The target is the transcriptional regulator SlyA.

Target sequence: MEKPLLEMKRFGRKIHLIVEKLAKEQGIESMAGPQGQVLHIVACRAEDGKDTLIKDIEQELDISKSVASNLMKRMEKNGFIQLETSKTDKRAKYIRLTPQSQERMKKIRDFFDEMNRSILNGVSEQELLIFSQVMAKFYQNIESLENGGKDVKVI

Starting binder: SKRKKLEKPFSLFLLPLAIFSLANGDESKEEVASLFLNYASWTYKGNPIVEKLKKIYKKIIKKKR

The two are predicted to dock like this:
Amino acid sequence: MEKPLLEMKRFGRKIHLIVEKLAKEQGIESMAGPQGQVLHIVACRAEDGKDTLIKDIEQELDISKSVASNLMKRMEKNGFIQLETSKTDKRAKYIRLTPQSQERMKKIRDFFDEMNRSILNGVSEQELLIFSQVMAKFYQNIESLENGGKDVKVI
Amino acid sequence: SKRKKLEKPFSLFLLPLAIFSLANGDESKEEVASLFLNYASWTYKGNPIVEKLKKIYKKIIKKKR
Repeated sequence: MEKPLLEMKRFGRKIHLIVEKLAKEQGIESMAGPQGQVLHIVACRAEDGKDTLIKDIEQELDISKSVASNLMKRMEKNGFIQLETSKTDKRAKYIRLTPQSQERMKKIRDFFDEMNRSILNGVSEQELLIFSQVMAKFYQNIESLENGGKDVKVI
Repeated sequence: SKRKKLEKPFSLFLLPLAIFSLANGDESKEEVASLFLNYASWTYKGNPIVEKLKKIYKKIIKKKR
């Protein structure tokens, strides 16, 4: 049965085109890619009360120290972060979000929240519940495929 | 609220669709996929589906570079 998977692919492409168009219109392309990932890592860690060091970026993005250092310098130059030297370890630099970055991240979150709300307009709570159940079954079946490797028993 | 909880699986459904398009070699899709990934990573922090998809995304990007 190819039709359901083909429809999912077509739906995904339409969503991609909408997001691409709106990101360009709102000038948030710079929040995509590695720079956007850095901002979200710092924000998530800050919510947990954790400082973020450049080595955390190296680990999270799986990039070299030189690549991470260059990315941090570019982001600081562009006003997205501020690098602060640790008072207890003068070789450690903490990454802080600027107010500009915080505002942009909120704008992107609001954009995705509104997009989701608009797409789900007219979809009942019962329909959302059924969709949730279907997605959980898809996830379980995918897990079974991953665990059914050559050395692992297939369900 | 109850509705927001019910909307979460839909929001998580969009992320694999965004990442799946990257495997077709469309460079414009990398930016869109990263926006979805960043949103999901922040909004659904610690979610096992999001963490798995982050790994898949990294593999796809690494192969293209």

All structures and binding outcomes described here come from computation, not from measurement.

L14P/S21E/K29Y in the binder is expected to lower affinity for the target. In the starting design, L14 rests against target F11, S21 grazes target H16, and K29 lies on H16 near the like charge of target R13. The variant cannot be placed reliably, so its contacts are unknown. Proline within the binder's first helix is a likely liability, since it breaks backbone hydrogen bonding.

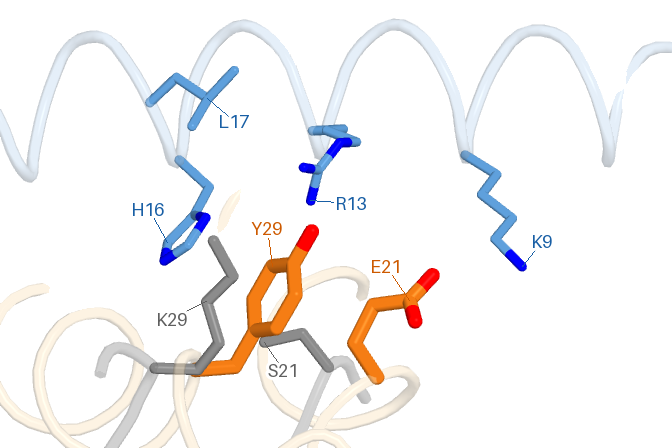
K29Y and S21E near target K9, R13, H16 and L17, with old side chains gray, new ones orange and target residues blue. Dashes in these pictures mark polar contacts in a single prediction; the text follows the consensus of the predictions, so the two can differ.

Next comes V32T/N38F/W42E, and the resulting binder is predicted to be about as tight as the starting design, which is kept. T32 holds target H16 and V19 but loses E20. F38 gives up target Q37 for the nonpolar M105 and I108, while still touching H40. E42 trades tryptophan's broad packing for a hydrogen bond to target H40 and a salt bridge with R109. Gains and losses may cancel.

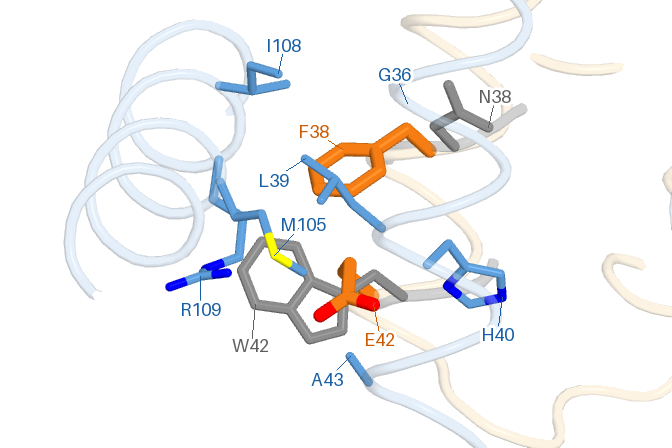
W42E and N38F with target H40, A43, M105, I108 and R109.

With F20M/D26H/V32A, predicted binding suffers, and no dependable pose emerges. Binder F20 and D26 have no steady contact with the target, whereas V32 covers target H16, V19 and E20. Alanine may be too small for that patch, though the other mutations could affect the binder's own fold.

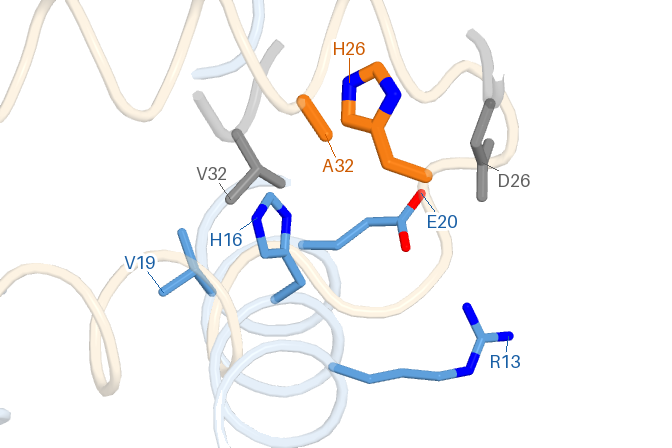
V32A and D26H laid onto the earlier design's pose, with target R13, H16, V19 and E20.

Given R3T/L6P/S34Q, modelled binding drops. Binder R3 normally hydrogen-bonds to the backbone of target L120 and V123, and L6 nestles against target E125, L128 and L129. Neither replacement keeps a steady contact. Q34 lies against target A32 and Q37 but lacks serine's hydrogen bond to the G33 backbone. Release of the start of the binder's first helix is a plausible cause.

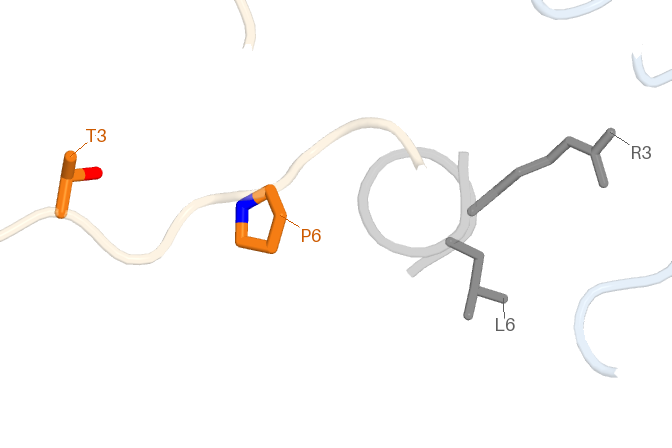
R3T and L6P, with the old binder laid onto the new pose and no target residue near enough to draw.

After L14Y/E31Q/L35Q, the modelled interface is plausibly less stable. Y14 keeps target F11 and adds I15, and Q31 touches target A32 as the glutamate does. Q35 keeps target F112 but loses A32, and binder S34 loses its bond to target G33. A polar amide probably suits this greasy site less well than leucine, although it is not tested alone.

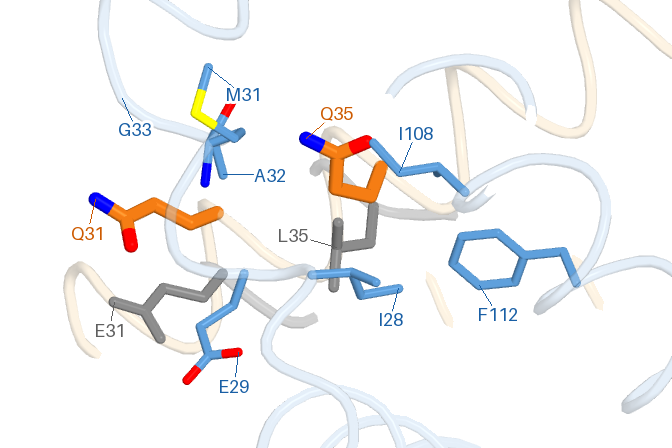
L35Q and E31Q with target I28, M31, A32, I108 and F112.

Consider R3K/L6V/Y39H, which is predicted to worsen binding greatly and leaves the pose uncertain. The mutations look conservative, but each alters an interface residue. Lysine offers fewer hydrogen-bond donors than R3 for the target backbone, and valine is shorter than L6. Histidine may fail to reproduce the way Y39 lies on target R109 and F112 while hydrogen-bonding to D113.

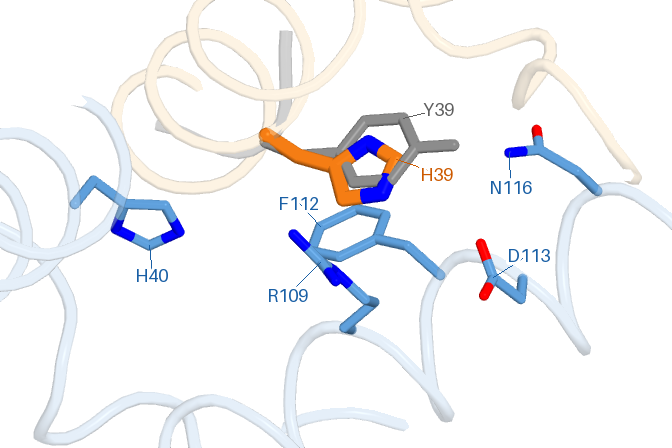
Y39H with target H40, R109, F112, D113 and N116.

R3A/F20I/Y39W is expected to lower affinity, again without a trustworthy pose. Alanine cannot make the side-chain hydrogen bonds of binder R3. Tryptophan keeps position 39 aromatic but is bulkier and lacks the hydroxyl suited to target D113. Either change could matter, and an indirect effect from binder position 20 cannot be excluded.

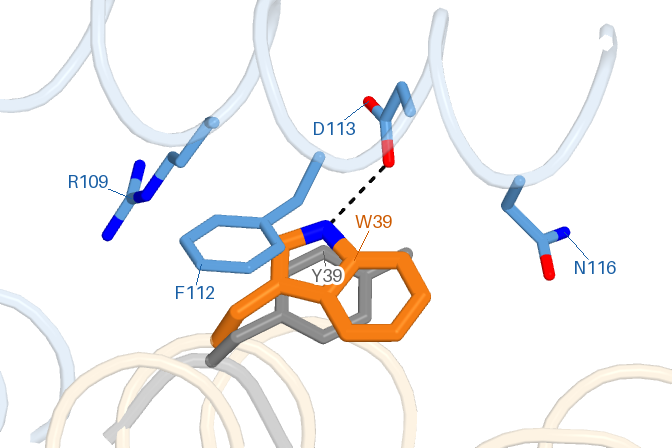
Y39W with target R109, F112, D113 and N116.

The next round tests K2R/V32T/F36I, which gives a binder predicted to be tighter than the starting design. Where K2 only brushes target E125, R2 forms a salt bridge with it. T32, similar in shape to valine, keeps target H16, V19 and E20. I36 retains target V19 and F112 but gives up I15 and M115, while binder A18 now reaches I15. The salt bridge is an appealing explanation, but its share is not isolated. This becomes the best design so far.

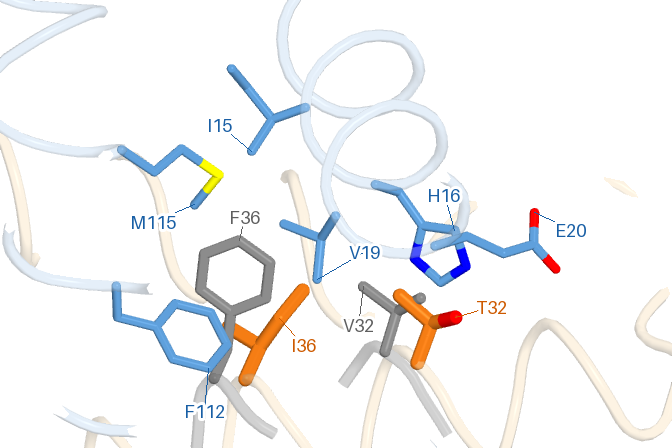
F36I and V32T with target I15, H16, V19, E20, F112 and M115.

With R2S/L6D, computed binding suffers relative to that design. S2 loses the salt bridge to target E125, and D6 has no steady contact. The pose shifts, and binder R3 lets go of the target V123 backbone. Aspartate seems a poor match for a site made of two leucines and a glutamate, offering little nonpolar surface and a like charge.

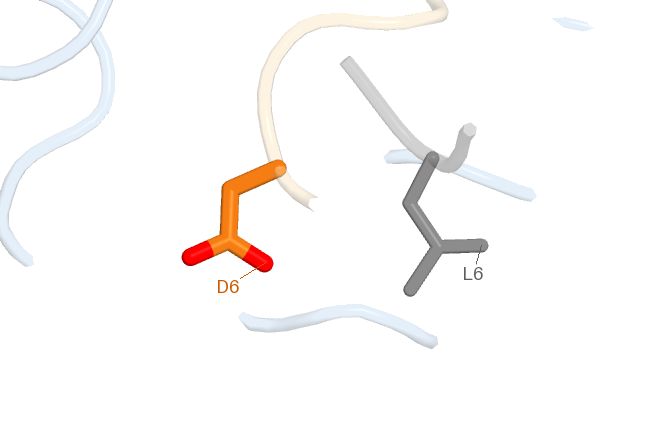
L6D, with the old binder laid onto the new pose and no target residue within drawing range.

Given R3S/F10S/L14H, predicted binding drops sharply, and the variant has no reliable placement. Binder F10 ordinarily sits among target F11, I119, L120 and F131, a hydrophobic pocket that serine would leave largely empty. H14 also makes the neighbor of target F11 more polar, and S3 removes arginine's reach. Any or all of these could contribute.

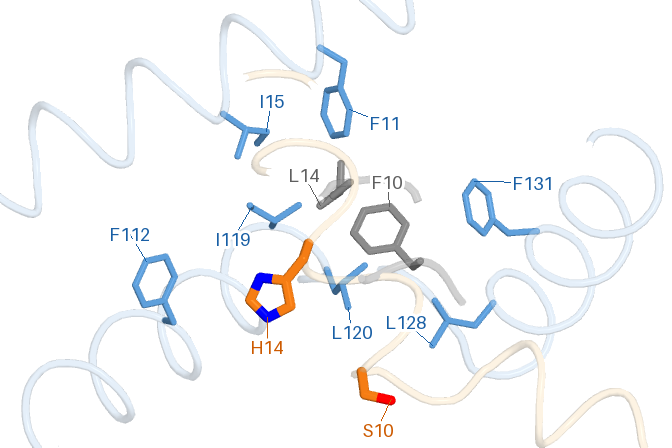
F10S and L14H laid onto the earlier design's pose, with target F11, I15, I119, L120 and F131.

The predicted interface after L12T/F13Y/L35W is plausibly less stable. W35 keeps leucine's partners, target M31, A32 and F112, and extends to V19, A23, I28 and I108. However, the pose shifts. Y13 leaves target M8, F131 and M135 for L120, T12 scarcely meets target L128, and binder R2 loses its salt bridge. Richer packing at one position apparently does not make up for displacing the first helix.

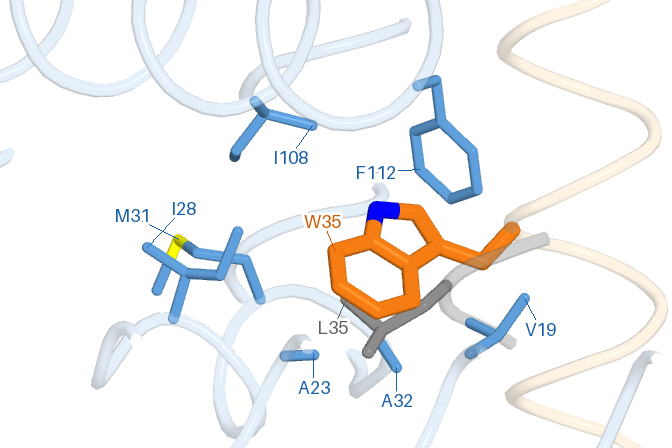
L35W with target V19, A23, I28, M31, A32, I108 and F112.

Consider K29Y/N38F/W42R, which is predicted to improve binding greatly. Y29 stays on target H16 without lysine's positive charge. F38 reaches target M31, M105 and I108 as well as H40, placing a ring against nonpolar surface that asparagine leaves unused. R42 sheds most of tryptophan's packing but forms a salt bridge with target E47, despite the like charge of R109 nearby. The pose shifts, and binder F13 regains target F11.

K29Y and N38F have each appeared in other company without a gain, so the credit belongs to this combination. All three mutations are carried forward.

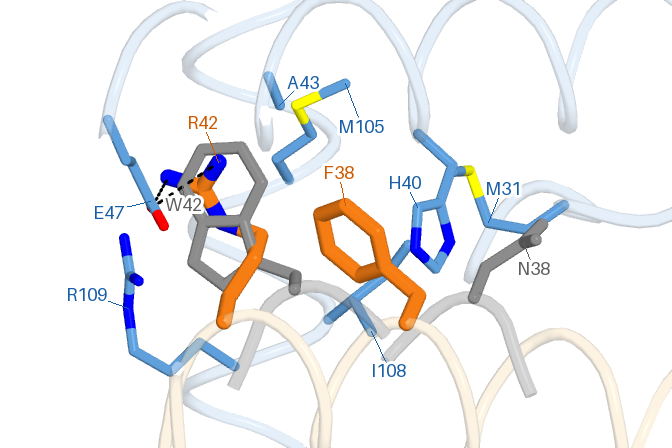
W42R and N38F with target M31, H40, A43, E47, M105, I108 and R109.

L6G/L14M/I49E is expected to lower affinity substantially against the best design so far. M14 preserves leucine's contact with target I15. G6, however, loses target E125, L128 and L129, and E49 loses target Y139. Binder R2 and R3 also lose their salt bridge and backbone bonds, which suggests that L6 helps seat that whole end of the helix.

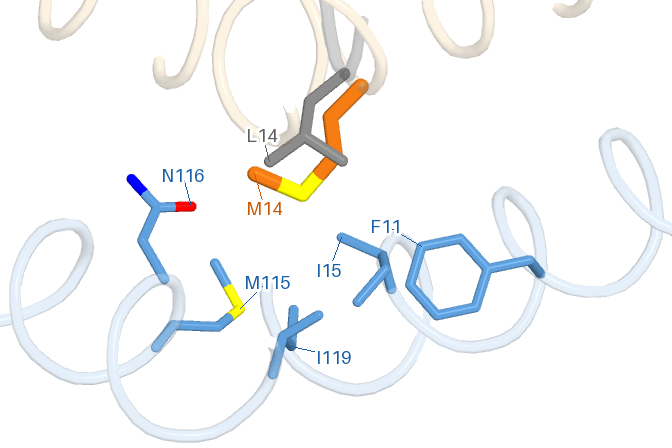
L14M with target F11, I15, M115, N116 and I119.

When F13Y/K54E is evaluated, the resulting binder is predicted to be looser than the best design so far. E54 gains a hydrogen bond to target H40, which lysine hardly reaches. Y13 keeps target F131 and M135 but exchanges M8 and F11 for Y139, and binder P9 and F10 both lose F131. As in the earlier F13Y variant, the first helix repacks, perhaps because the hydroxyl fits poorly in this nonpolar site.

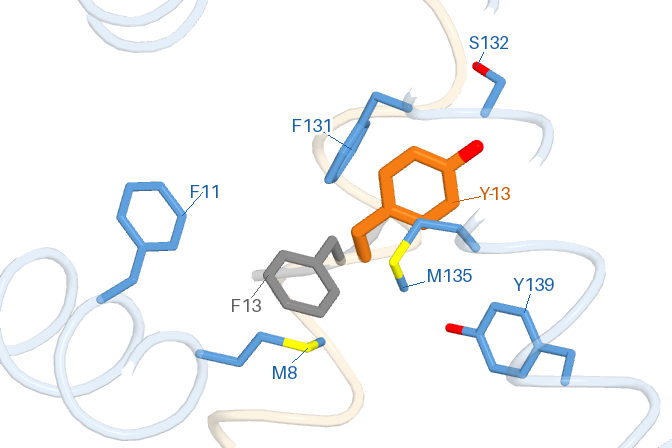
F13Y with target M8, F11, F131, S132, M135 and Y139.

With F13I/T32Q/K54L, predicted binding suffers badly, and no convincing pose is found. Isoleucine is nonpolar but may not span target M8, F11, F131 and M135 as the flat ring of F13 does. Glutamine is longer than T32, which by now hydrogen-bonds to target H16 and touches V19. Binder K54 offers little direct contact to lose.

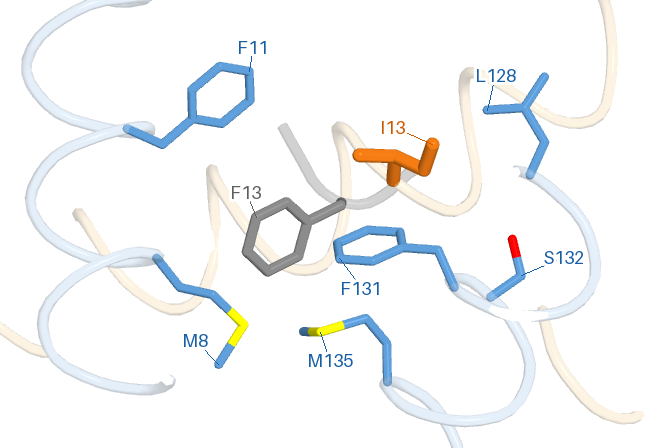
F13I with target M8, F11, L128, F131, S132 and M135.

Given P9E/E31P, modelled binding rises. E9 replaces proline's packing on target F131 and S132 with a hydrogen bond to S132. Nearby, binder E7 gains a backbone hydrogen bond with target N116, and binder K8 forms a salt bridge with target D113. Removing proline may let the first helix settle better. P31 only skims target A32 and lies early in the second helix, where proline is more easily accommodated. Their effects are not separated, and both enter the best design so far.

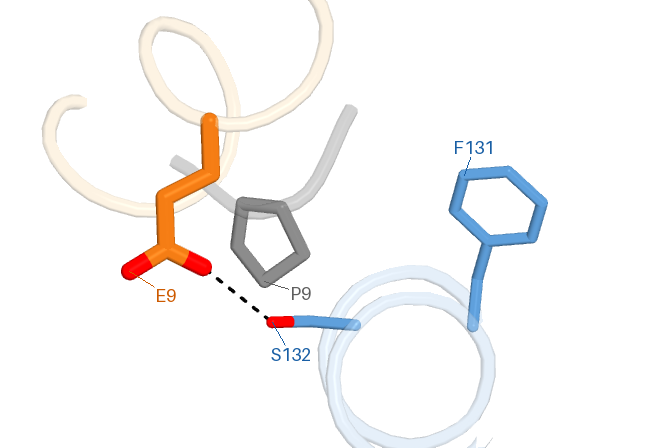
P9E with target F131 and S132.

After E9L/L35A, the modelled interface is plausibly far less stable. L9 cannot make glutamate's hydrogen bond to target S132. A35 retains target F112 and meets I28 but loses M31 and A32. Its binder neighbors loosen too, with S34 losing its bond to target G33 and F38 leaving target G36. Both the lost hydrogen bond and the underfilled hydrophobic site may contribute.

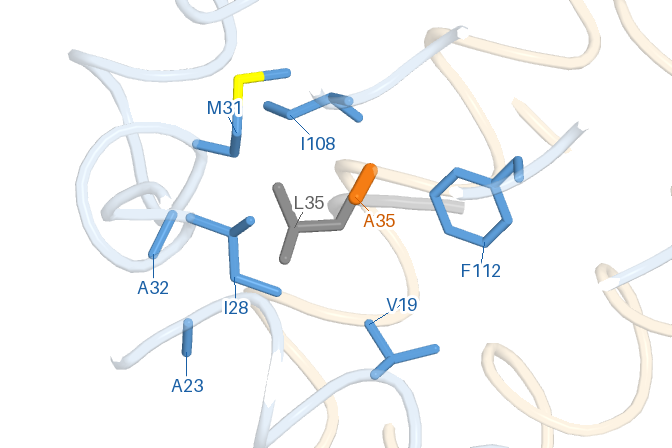
L35A with target V19, A23, I28, M31, A32, I108 and F112.

Consider E7N/K45H, which is predicted to leave binding about the same. N7 keeps the backbone hydrogen bond with target N116 and the contact with L120, losing R117. H45, in a binder loop, stays against target C44 but gives up the salt bridge with E47. These lost contacts appear dispensable, perhaps in part because binder R42 also pairs with E47. The mutations are not adopted.

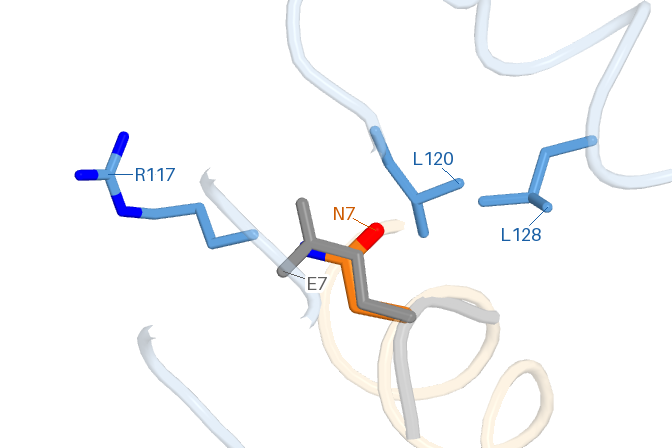
E7N with target R117, L120 and L128.

The best design overall carries K2R/P9E/K29Y/E31P/V32T/F36I/N38F/W42R. It is predicted to bind far better than the starting design, and its interface is modelled with confidence.

Final binder: SRRKKLEKEFSLFLLPLAIFSLANGDESYEPTASLILFYASRTYKGNPIVEKLKKIYKKIIKKKR

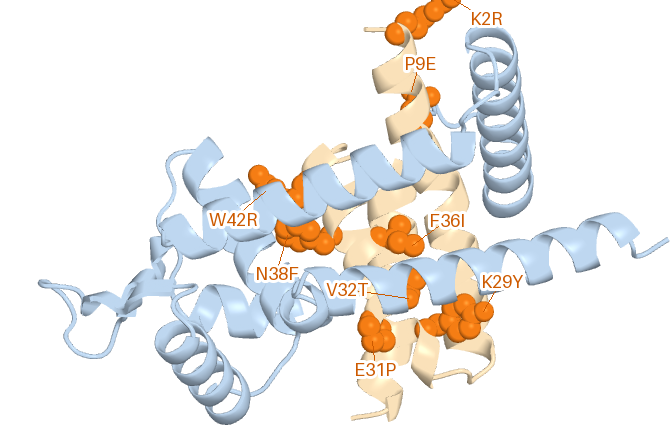
The final complex, with the target pale blue, the binder pale orange and side chains that differ from the start shown as orange spheres.

The predictions favor a binder that covers the target's hydrophobic surfaces with its first two helices and adds polar contacts around them. Because mutations are always tested in groups, the preferences at individual positions are inferences.

On the binder's first helix, they favor leucine at 6 against target L128 and L129, phenylalanine at 10 among target F11, I119, L120 and F131, and phenylalanine at 13 against target F11, F131 and M135. Leucine at 14 completes the patch on target F11 and I15. Arginine at 2 pairs with target E125, arginine at 3 holds the backbone of target L120 and V123, and glutamate at 9 hydrogen-bonds to target S132.

On the second helix, they favor leucine at 35 against target M31, A32 and F112, and tyrosine at 39 lying on F112 and hydrogen-bonding to D113. Threonine suits position 32 beside target H16 and V19, and isoleucine suffices at 36. Tyrosine at 29, phenylalanine at 38 and arginine at 42 are favored as a set, meeting target H16, the M105 and I108 patch, and E47 respectively. Binder positions 7 and 45 appear more tolerant.

The predictions argue against proline within the first helix, small or charged replacements for the hydrophobic anchors, and mutations that release the binder's N-terminal end. Even similar side chains deserve caution, since every variant altering binder R3, L6, F13, L35 or Y39 is predicted to bind less well, including the one in which tryptophan at 35 covers more of the target.